Target, nascent polypeptide-associated complex protein: MFGGGGMNPRKMQQMMEQMGIDVDELDATEVVISLDDGTEVVFSDPDVTKMDARGQETYQVLGDPVERDAADAIEAAPADDSDDTDDDDAIPQGDVDIVVQRASVPEDEAREALEAADGDLAAAIDHVDE

Starting nanobody, numbered sequentially along the chain: EVQLVESGGGLVQPGGSLRLSCAASGFTISSNFMSWVRQAPGKGLEWVSYIIPFSDITNYADSVKGRFTISRDNSKNTLYLQMNSLRAEDTASYYCARMDIWRYYFSVWGQGTLVTVSS

Computed backbone of the complex, before any changes:
């Protein structure tokens, strides 16, 4: 059985590099894994290692993670709120995006339709759905 | 109780073929970086081939390219090495090994299976 006595770690690392296996340590300050149930797994000051073998990158993250609700993280972020605003005709971007998706039109056309309909989302969609 | 057990070695004539098997227990081979490594009598270890986790991407030492094929069967948790067009210089003990992606070394080794290529 080959324990560590038959090959030292430095020689093993050199052999792997010659075979196209590249490993880098990353100086990461945080890793966040966003789960589909609305939680996040957060590693503060983790040890992160990146391996690239034949173009496939694999990351190993080592640390003591904590879980948090993604809604709390979004609220804590320094959001650029547009509520500080312009004077008139401020159409919410959310409504514009809905018209773009529902009517399959460019954003500038969706915005014009919302202005013509005085911000009435249903009327704007009907207007451009021609 | 992490184990790798190789089988399929034996005596074969030059130009012949063998298929080595490596049964894994205690861990899943499809999520690990797996390799074949060999040691000829009186020589050091030589890396032969590897297969990347979660993909069919493989690599081979120049000395075996075009003759050897690494593969795995995830339903049997088994790694394979198909060796074709065998030569006398392929005579060695063959080991399958799991690479520790974290530390750049092979963390689990089998006991090996001997392949002898001789007339």
């Amino acid at each position: 059985m080959f324990g560590g006595g038959g090959m030292n770690p430095r020689k093993m690392q050199q052999m792997m590099e010659q075979m196209g296996i590249d490993v880098d340590e990353l100086d990461a300050t945080e890793v966040v894994i966003s789960l589909d149930d609305g939680t996040e797994v957060v590693f503060s000051d983790p040890d992160v290692t990146k391996m690239d073998a034949r173009g496939q990158e694999t990351y190993q993250v080592l640390g003591d993670p904590v879980e948090r609700d993604a809604a709390d993280a979004i609220e804590a972020a320094p959001a650029d709120d547009s509520d500080d605003t312009d004077d008139d005709d401020a159409i919410p971007q959310g409504d514009v995006d809905i018209v773009v998706q529902r009517a399959s039109v460019p954003e500038d056309e969706a915005r014009e339709a919302l202005e013509a309909a005085d911000g009435d989302l249903a009327a704007a969609i009907d207007h451009v759905d021609e | 109780e992490v184990q790798l057990v190789e089988s399929g070695g034996g005596l074969v004539q030059p130009g012949g073929s063998l298929r080595l098997s490596c049964a894994a227990s205690g861990f899943t081979i499809s999520s690990n970086f797996m390799s074949w490594v060999r040691q000829a009598p009186g020589k050091g270890l030589e890396w032969v081939s590897y297969i990347i986790p979660f993909s069919d991407i493989t690599n081979y030492a120049d000395s075996v390219k075009g003759r050897f094929t690494i593969s795995r069967d995830n339903s049997k948790n088994t790694l394979y090495l198909q060796m074709n067009s065998l030569r006398a210089e392929d005579t060695a003990s063959y080991y399958c090994a799991r690479m520790d992606i974290w530390r750049y070394y092979f963390s689990v080794w089998g006991q090996g299976t001997l392949v002898t290529v001789s007339s």

All structures and changes in binding described here were predicted by computation, and none was measured.

## Variant 1

The starting nanobody, the initial working design, received p.Tyr50Lys in CDR2. Tyr50 had hydrogen-bonded to the target's Met19 backbone and packed against Met19 and Ile21. The calculation disfavored the mutation. Lys50 could not be placed reliably, but a flexible, charged side chain probably suited these nonpolar neighbors poorly.

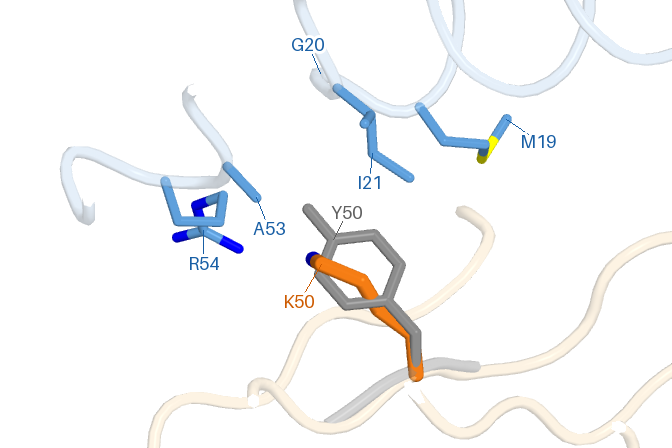
p.Tyr50Lys overlaid on the earlier pose near Met19 and Ile21, with the old side chain gray, the new orange and target residues blue. Each close-up shows one of several predicted models, with close polar atoms joined by dashes; some don't hold up in repeat predictions, and the text doesn't count them.

## Variant 2

In p.Pro53Ser/p.Trp102Phe/p.Phe106Leu, the replaced residues had respectively grazed target Gln56, packed against Gln60 and packed against Met12. The variant scored level with the working design and was set aside. Phe102 added target Thr49 and Met51, while the binder's Met99 lost target Met16, possibly offsetting the gain.

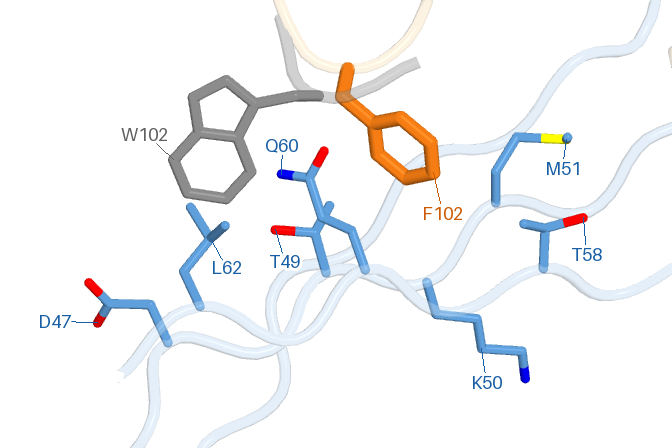
p.Trp102Phe beside target Thr49, Met51 and Gln60.

## Variant 3

The CDR3 pair p.Tyr104Met/p.Tyr105Phe replaced a ring lying against target Met16 and Val23 and another that skimmed Met12. Predicted affinity was essentially unchanged, and neither mutation was kept. Met104 retained only target Met16, whereas Phe105 reached Gly5 and neighboring binder residues gained packing, suggesting an even trade.

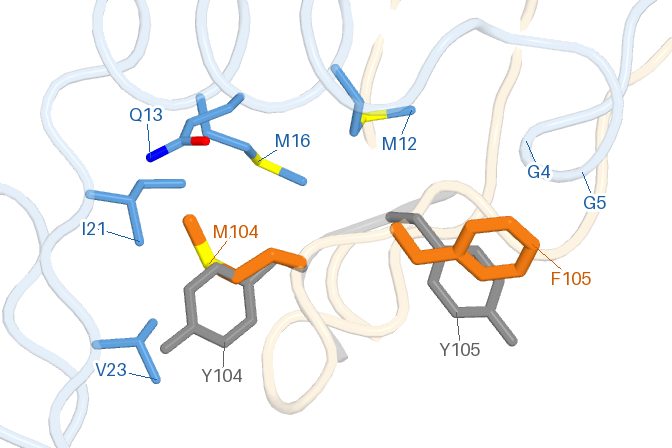
p.Tyr104Met/p.Tyr105Phe near target Gly5, Met12, Met16 and Val23.

## Variant 4

With p.Ile101Phe, an aromatic ring replaced a CDR3 side chain that had rested on target Met51. The calculation showed no preference, so Ile101 stayed. The ring's position was too uncertain to explain the result.

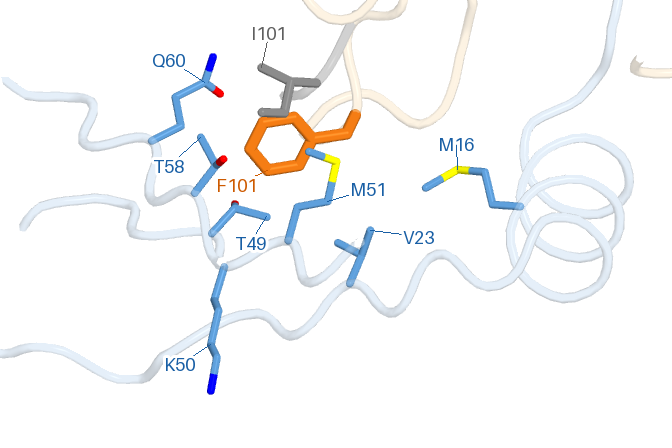
p.Ile101Phe near target Met16, Val23 and Met51.

## Variant 5

Next, p.Ser55Leu/p.Thr58Met/p.Asn59Asp altered CDR2. Ser55 had brushed target Gln56, Thr58 had hydrogen-bonded through its backbone to Arg54, and Asn59 had hydrogen-bonded to Arg54 and the Met19 backbone. The variant scored about the same and was not retained. Without a dependable pose, it was unclear whether those bonds survived.

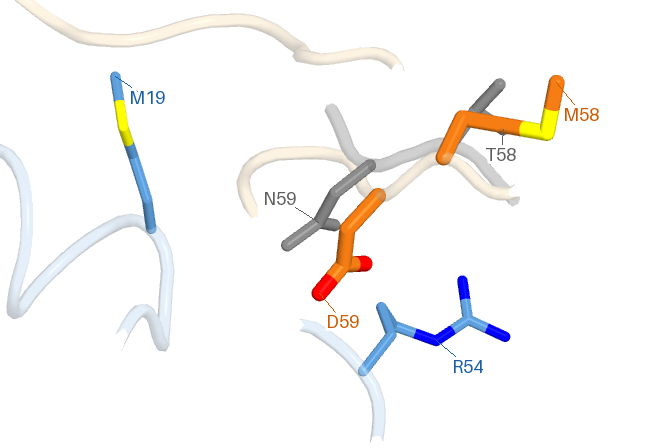
p.Thr58Met/p.Asn59Asp beside target Met19 and Arg54.

## Variant 6

The mutation p.Phe106Val shortened a CDR3 residue that had packed against Met12 on a target helix. It was expected to enhance affinity, and the variant became the working design. Val106 only grazed Met12, and binder contacts shifted elsewhere, with Ile57 replacing Ile52 against target Gln56. Less bulk may have let the nanobody settle differently, although the contacts offered no clear explanation.

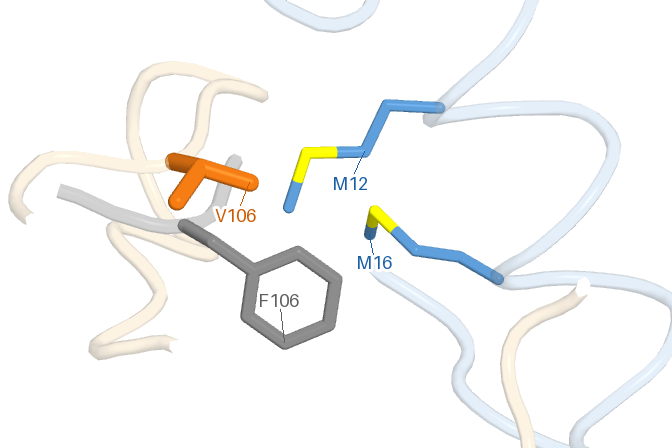
p.Phe106Val beside target Met12 and Met16.

## Variant 7

Before p.Asn59Tyr, the binder's asparagine had hydrogen-bonded to the target's Met19 backbone and packed against Arg54. The variant scored below the working design. Tyr59 touched both residues but lacked the hydrogen bond, and the pose shifted, taking framework Trp47 off target Met16 and Ile21. The ring was probably too large to occupy the amide's place.

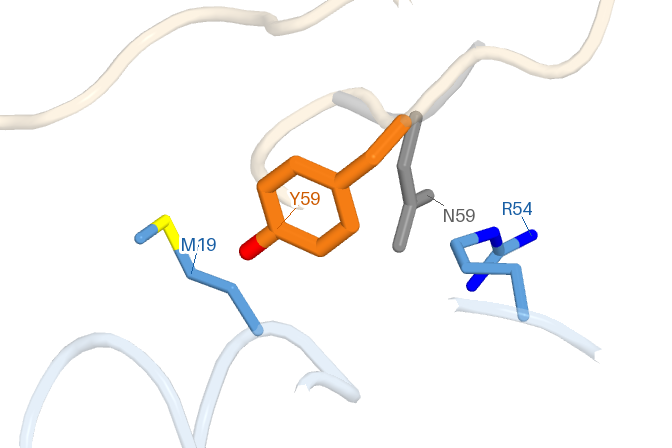
p.Asn59Tyr near target Met19 and Arg54, with the earlier binder overlaid on the new pose.

## Variant 8

In p.Thr58Trp/p.Tyr104Phe, Thr58 had supplied a backbone hydrogen bond to target Arg54, while Tyr104 had lain against Pro9, Gln13, Met16 and Val23. The pair was expected to reduce affinity and was dropped. All these contacts persisted, leaving it unresolved whether the added bulk or the missing hydroxyl was responsible.

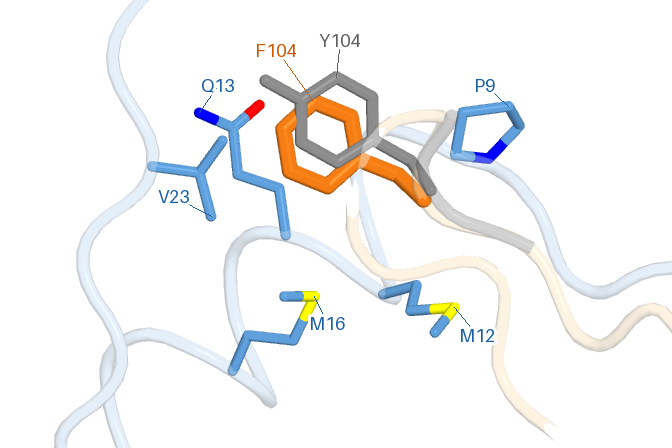
p.Tyr104Phe among target Pro9, Gln13, Met16 and Val23.

## Variant 9

The mutation p.Ile101Pro replaced a residue that by then bridged target Met16, Ile21 and Met51. It was disfavored by the calculation. Pro101 kept only Met51, and the binder's Phe33, Ile57 and Tyr104 also lost packing. In this background, apparently nothing compensated for the lost hydrophobic contact.

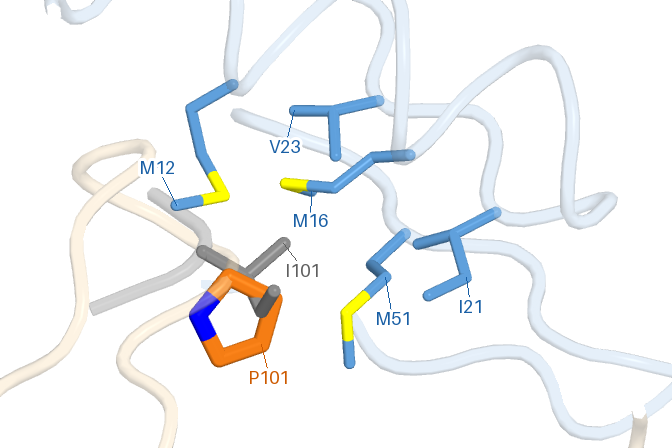
p.Ile101Pro near target Met16, Ile21 and Met51.

## Variant 10

For p.Trp102Phe/p.Tyr105Met, the outgoing tryptophan had covered the target strands at Thr49 to Met51 and Thr58 to Gln60, and the tyrosine had skimmed Met12. The variant scored above the working design and replaced it. Phe102 retained that patch except for Tyr59, Met105 remained peripheral, and the binder's Tyr50, Ile52 and Tyr104 gained target Arg54, Gln56 and Met12, respectively. Closer overall seating was a plausible cause, but neither mutation could be credited alone.

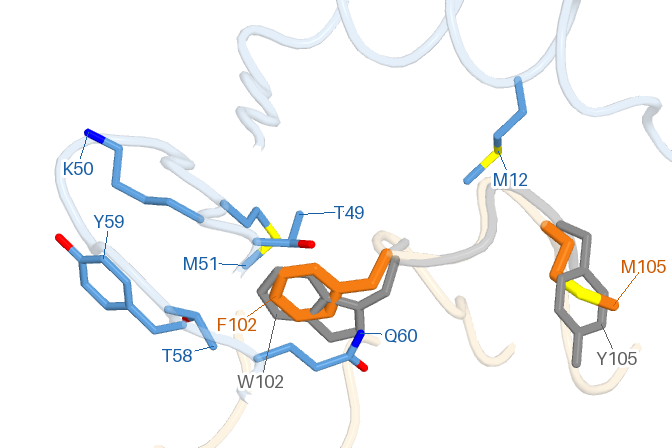
p.Trp102Phe/p.Tyr105Met near target Met12, Thr49, Met51 and Gln60.

## Variant 11

The combination p.Ile52Val/p.Phe102Trp/p.Tyr104Asp changed Ile52, against target Ala53 and Gln56; Phe102, on the strand patch; and Tyr104, against the Pro9 to Met16 helix and Val23. A large reduction in affinity was predicted. No reliable pose emerged. Placing a charge against a mostly nonpolar surface made Asp104 a suspect, though its effect was not isolated.

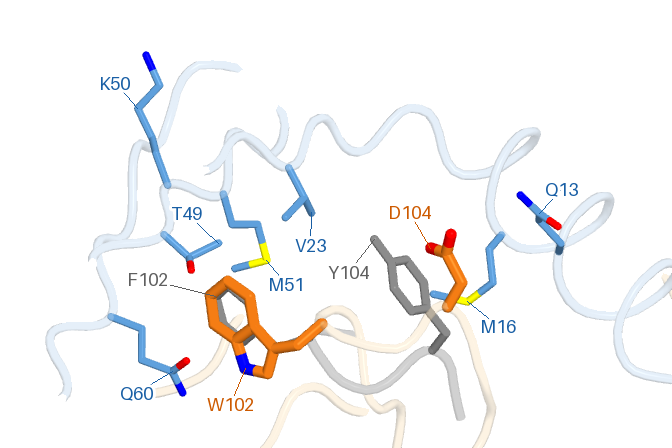
p.Phe102Trp/p.Tyr104Asp near target Met16, Val23, Met51 and Gln60.

## Variant 12

In p.Asn59Thr/p.Ile101Tyr/p.Phe102Tyr, the replaced residues had respectively hydrogen-bonded to the target's Met19 backbone, bridged Met16, Ile21 and Met51, and covered the strand patch. The variant scored far below the working design. Its pose was uncertain, so a lost hydrogen bond or poorly accommodated tyrosine hydroxyls remained only possibilities.

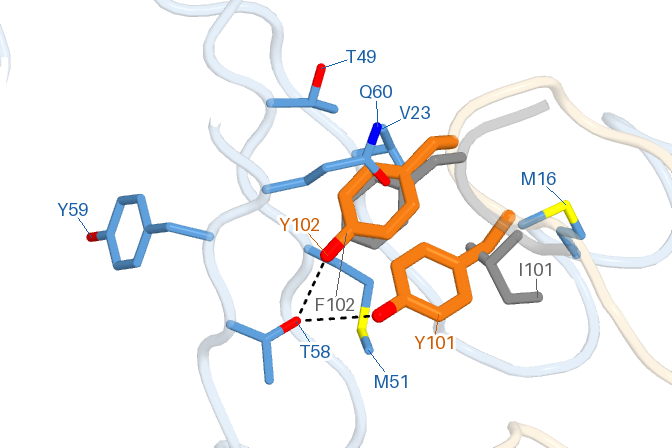
p.Ile101Tyr/p.Phe102Tyr near target Met16, Met51 and Gln60.

## Variant 13

The set p.Ser35Ile/p.Ile101Pro/p.Arg103Ala changed Ile101, still against target Met16, Ile21 and Met51, along with Ser35 in CDR1 and Arg103 in CDR3, neither of which had a persistent target contact. The calculation favored it, and it became the working design. Pro101 again kept only Met51 and Ala103 made no steady contact, but Ile35 grazed target Met19, against which the binder's Met99 now packed. Because proline alone had been disfavored, the gain probably depended on the accompanying mutations or on those adopted in variant 10.

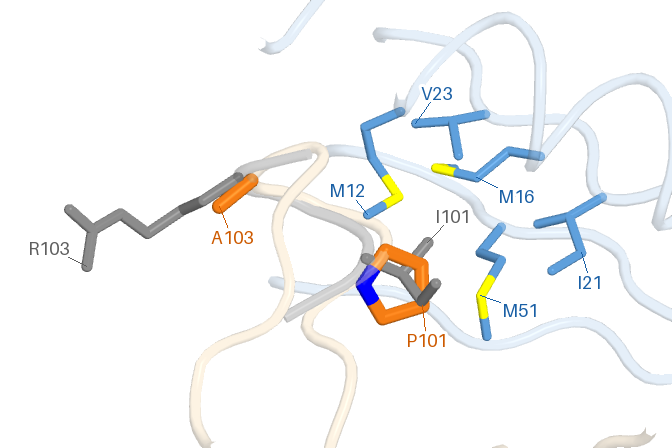
p.Ile101Pro/p.Arg103Ala near target Met16, Ile21 and Met51.

## Variant 14

With p.Pro101Thr, a polar residue replaced the proline resting on target Met51. The calculation strongly disfavored it. Thr101 added packing against target Val23 and hydrogen bonds to Gln60, but the neighboring Phe102 moved off target Met51 and Thr58 toward Asp47 and Leu62. Displacing that ring probably cost more than the new bonds returned.

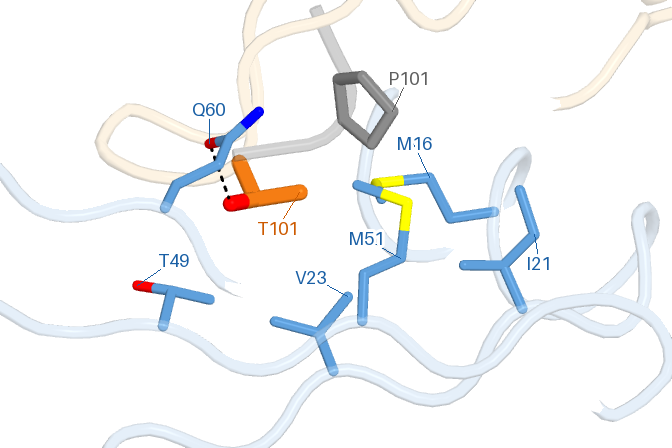
p.Pro101Thr beside target Val23, Met51 and Gln60.

## Variant 15

The mutation p.Phe102Val shrank the residue covering target Thr49, Lys50, Met51, Thr58 and Gln60. It was expected to reduce affinity and was discarded. Val102 reached only Thr49, apparently being too short to span the strands.

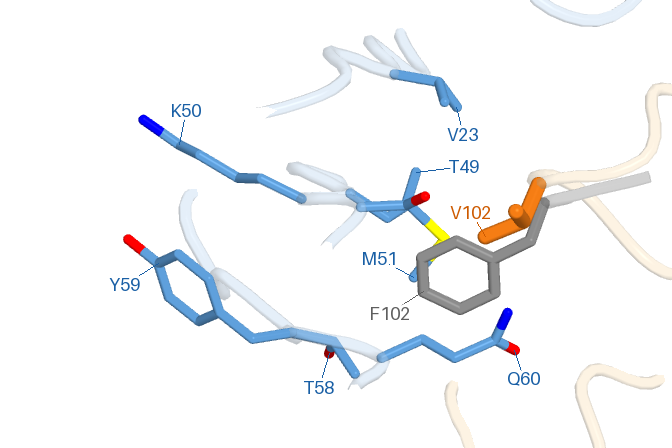
p.Phe102Val near target Thr49, Met51, Thr58 and Gln60.

## Final design and target preferences

Variant 13 was the best design, carrying p.Ser35Ile/p.Ile101Pro/p.Trp102Phe/p.Arg103Ala/p.Tyr105Met/p.Phe106Val. It scored far above the starting nanobody, and its interface was predicted with moderate confidence.

Final sequence: EVQLVESGGGLVQPGGSLRLSCAASGFTISSNFMIWVRQAPGKGLEWVSYIIPFSDITNYADSVKGRFTISRDNSKNTLYLQMNSLRAEDTASYYCARMDPFAYMVSVWGQGTLVTVSS

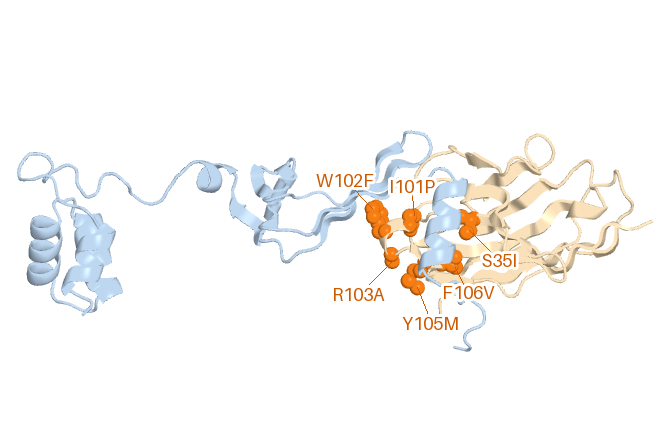
The final complex, with the target pale blue, the binder pale orange and side chains differing from the start as orange spheres.

The predictions favored hydrophobic coverage of the target's methionine-rich helix and adjacent strands, supported by CDR2 hydrogen bonds. The binder's Tyr50 and Asn59 bonded to the target's Met19 backbone and its Thr58 backbone to target Arg54, while Phe33 and Trp47 supplied aromatic packing against target Ile21 and Met19, respectively. In CDR3, the preferred arrangement was an aromatic ring at 102 across the strands, a large uncharged residue at 104 against target Met16, and a small hydrophobic residue at 106 beside target Met12. Position 101 accepted nonpolar residues, with proline favored only in combination.

The calculations argued against lysine at binder position 50, tyrosine at 59, valine at 102 and, less certainly, aspartate at 104. They also disfavored threonine at 101, whose extra hydrogen bonds came with a loss of neighboring hydrophobic packing.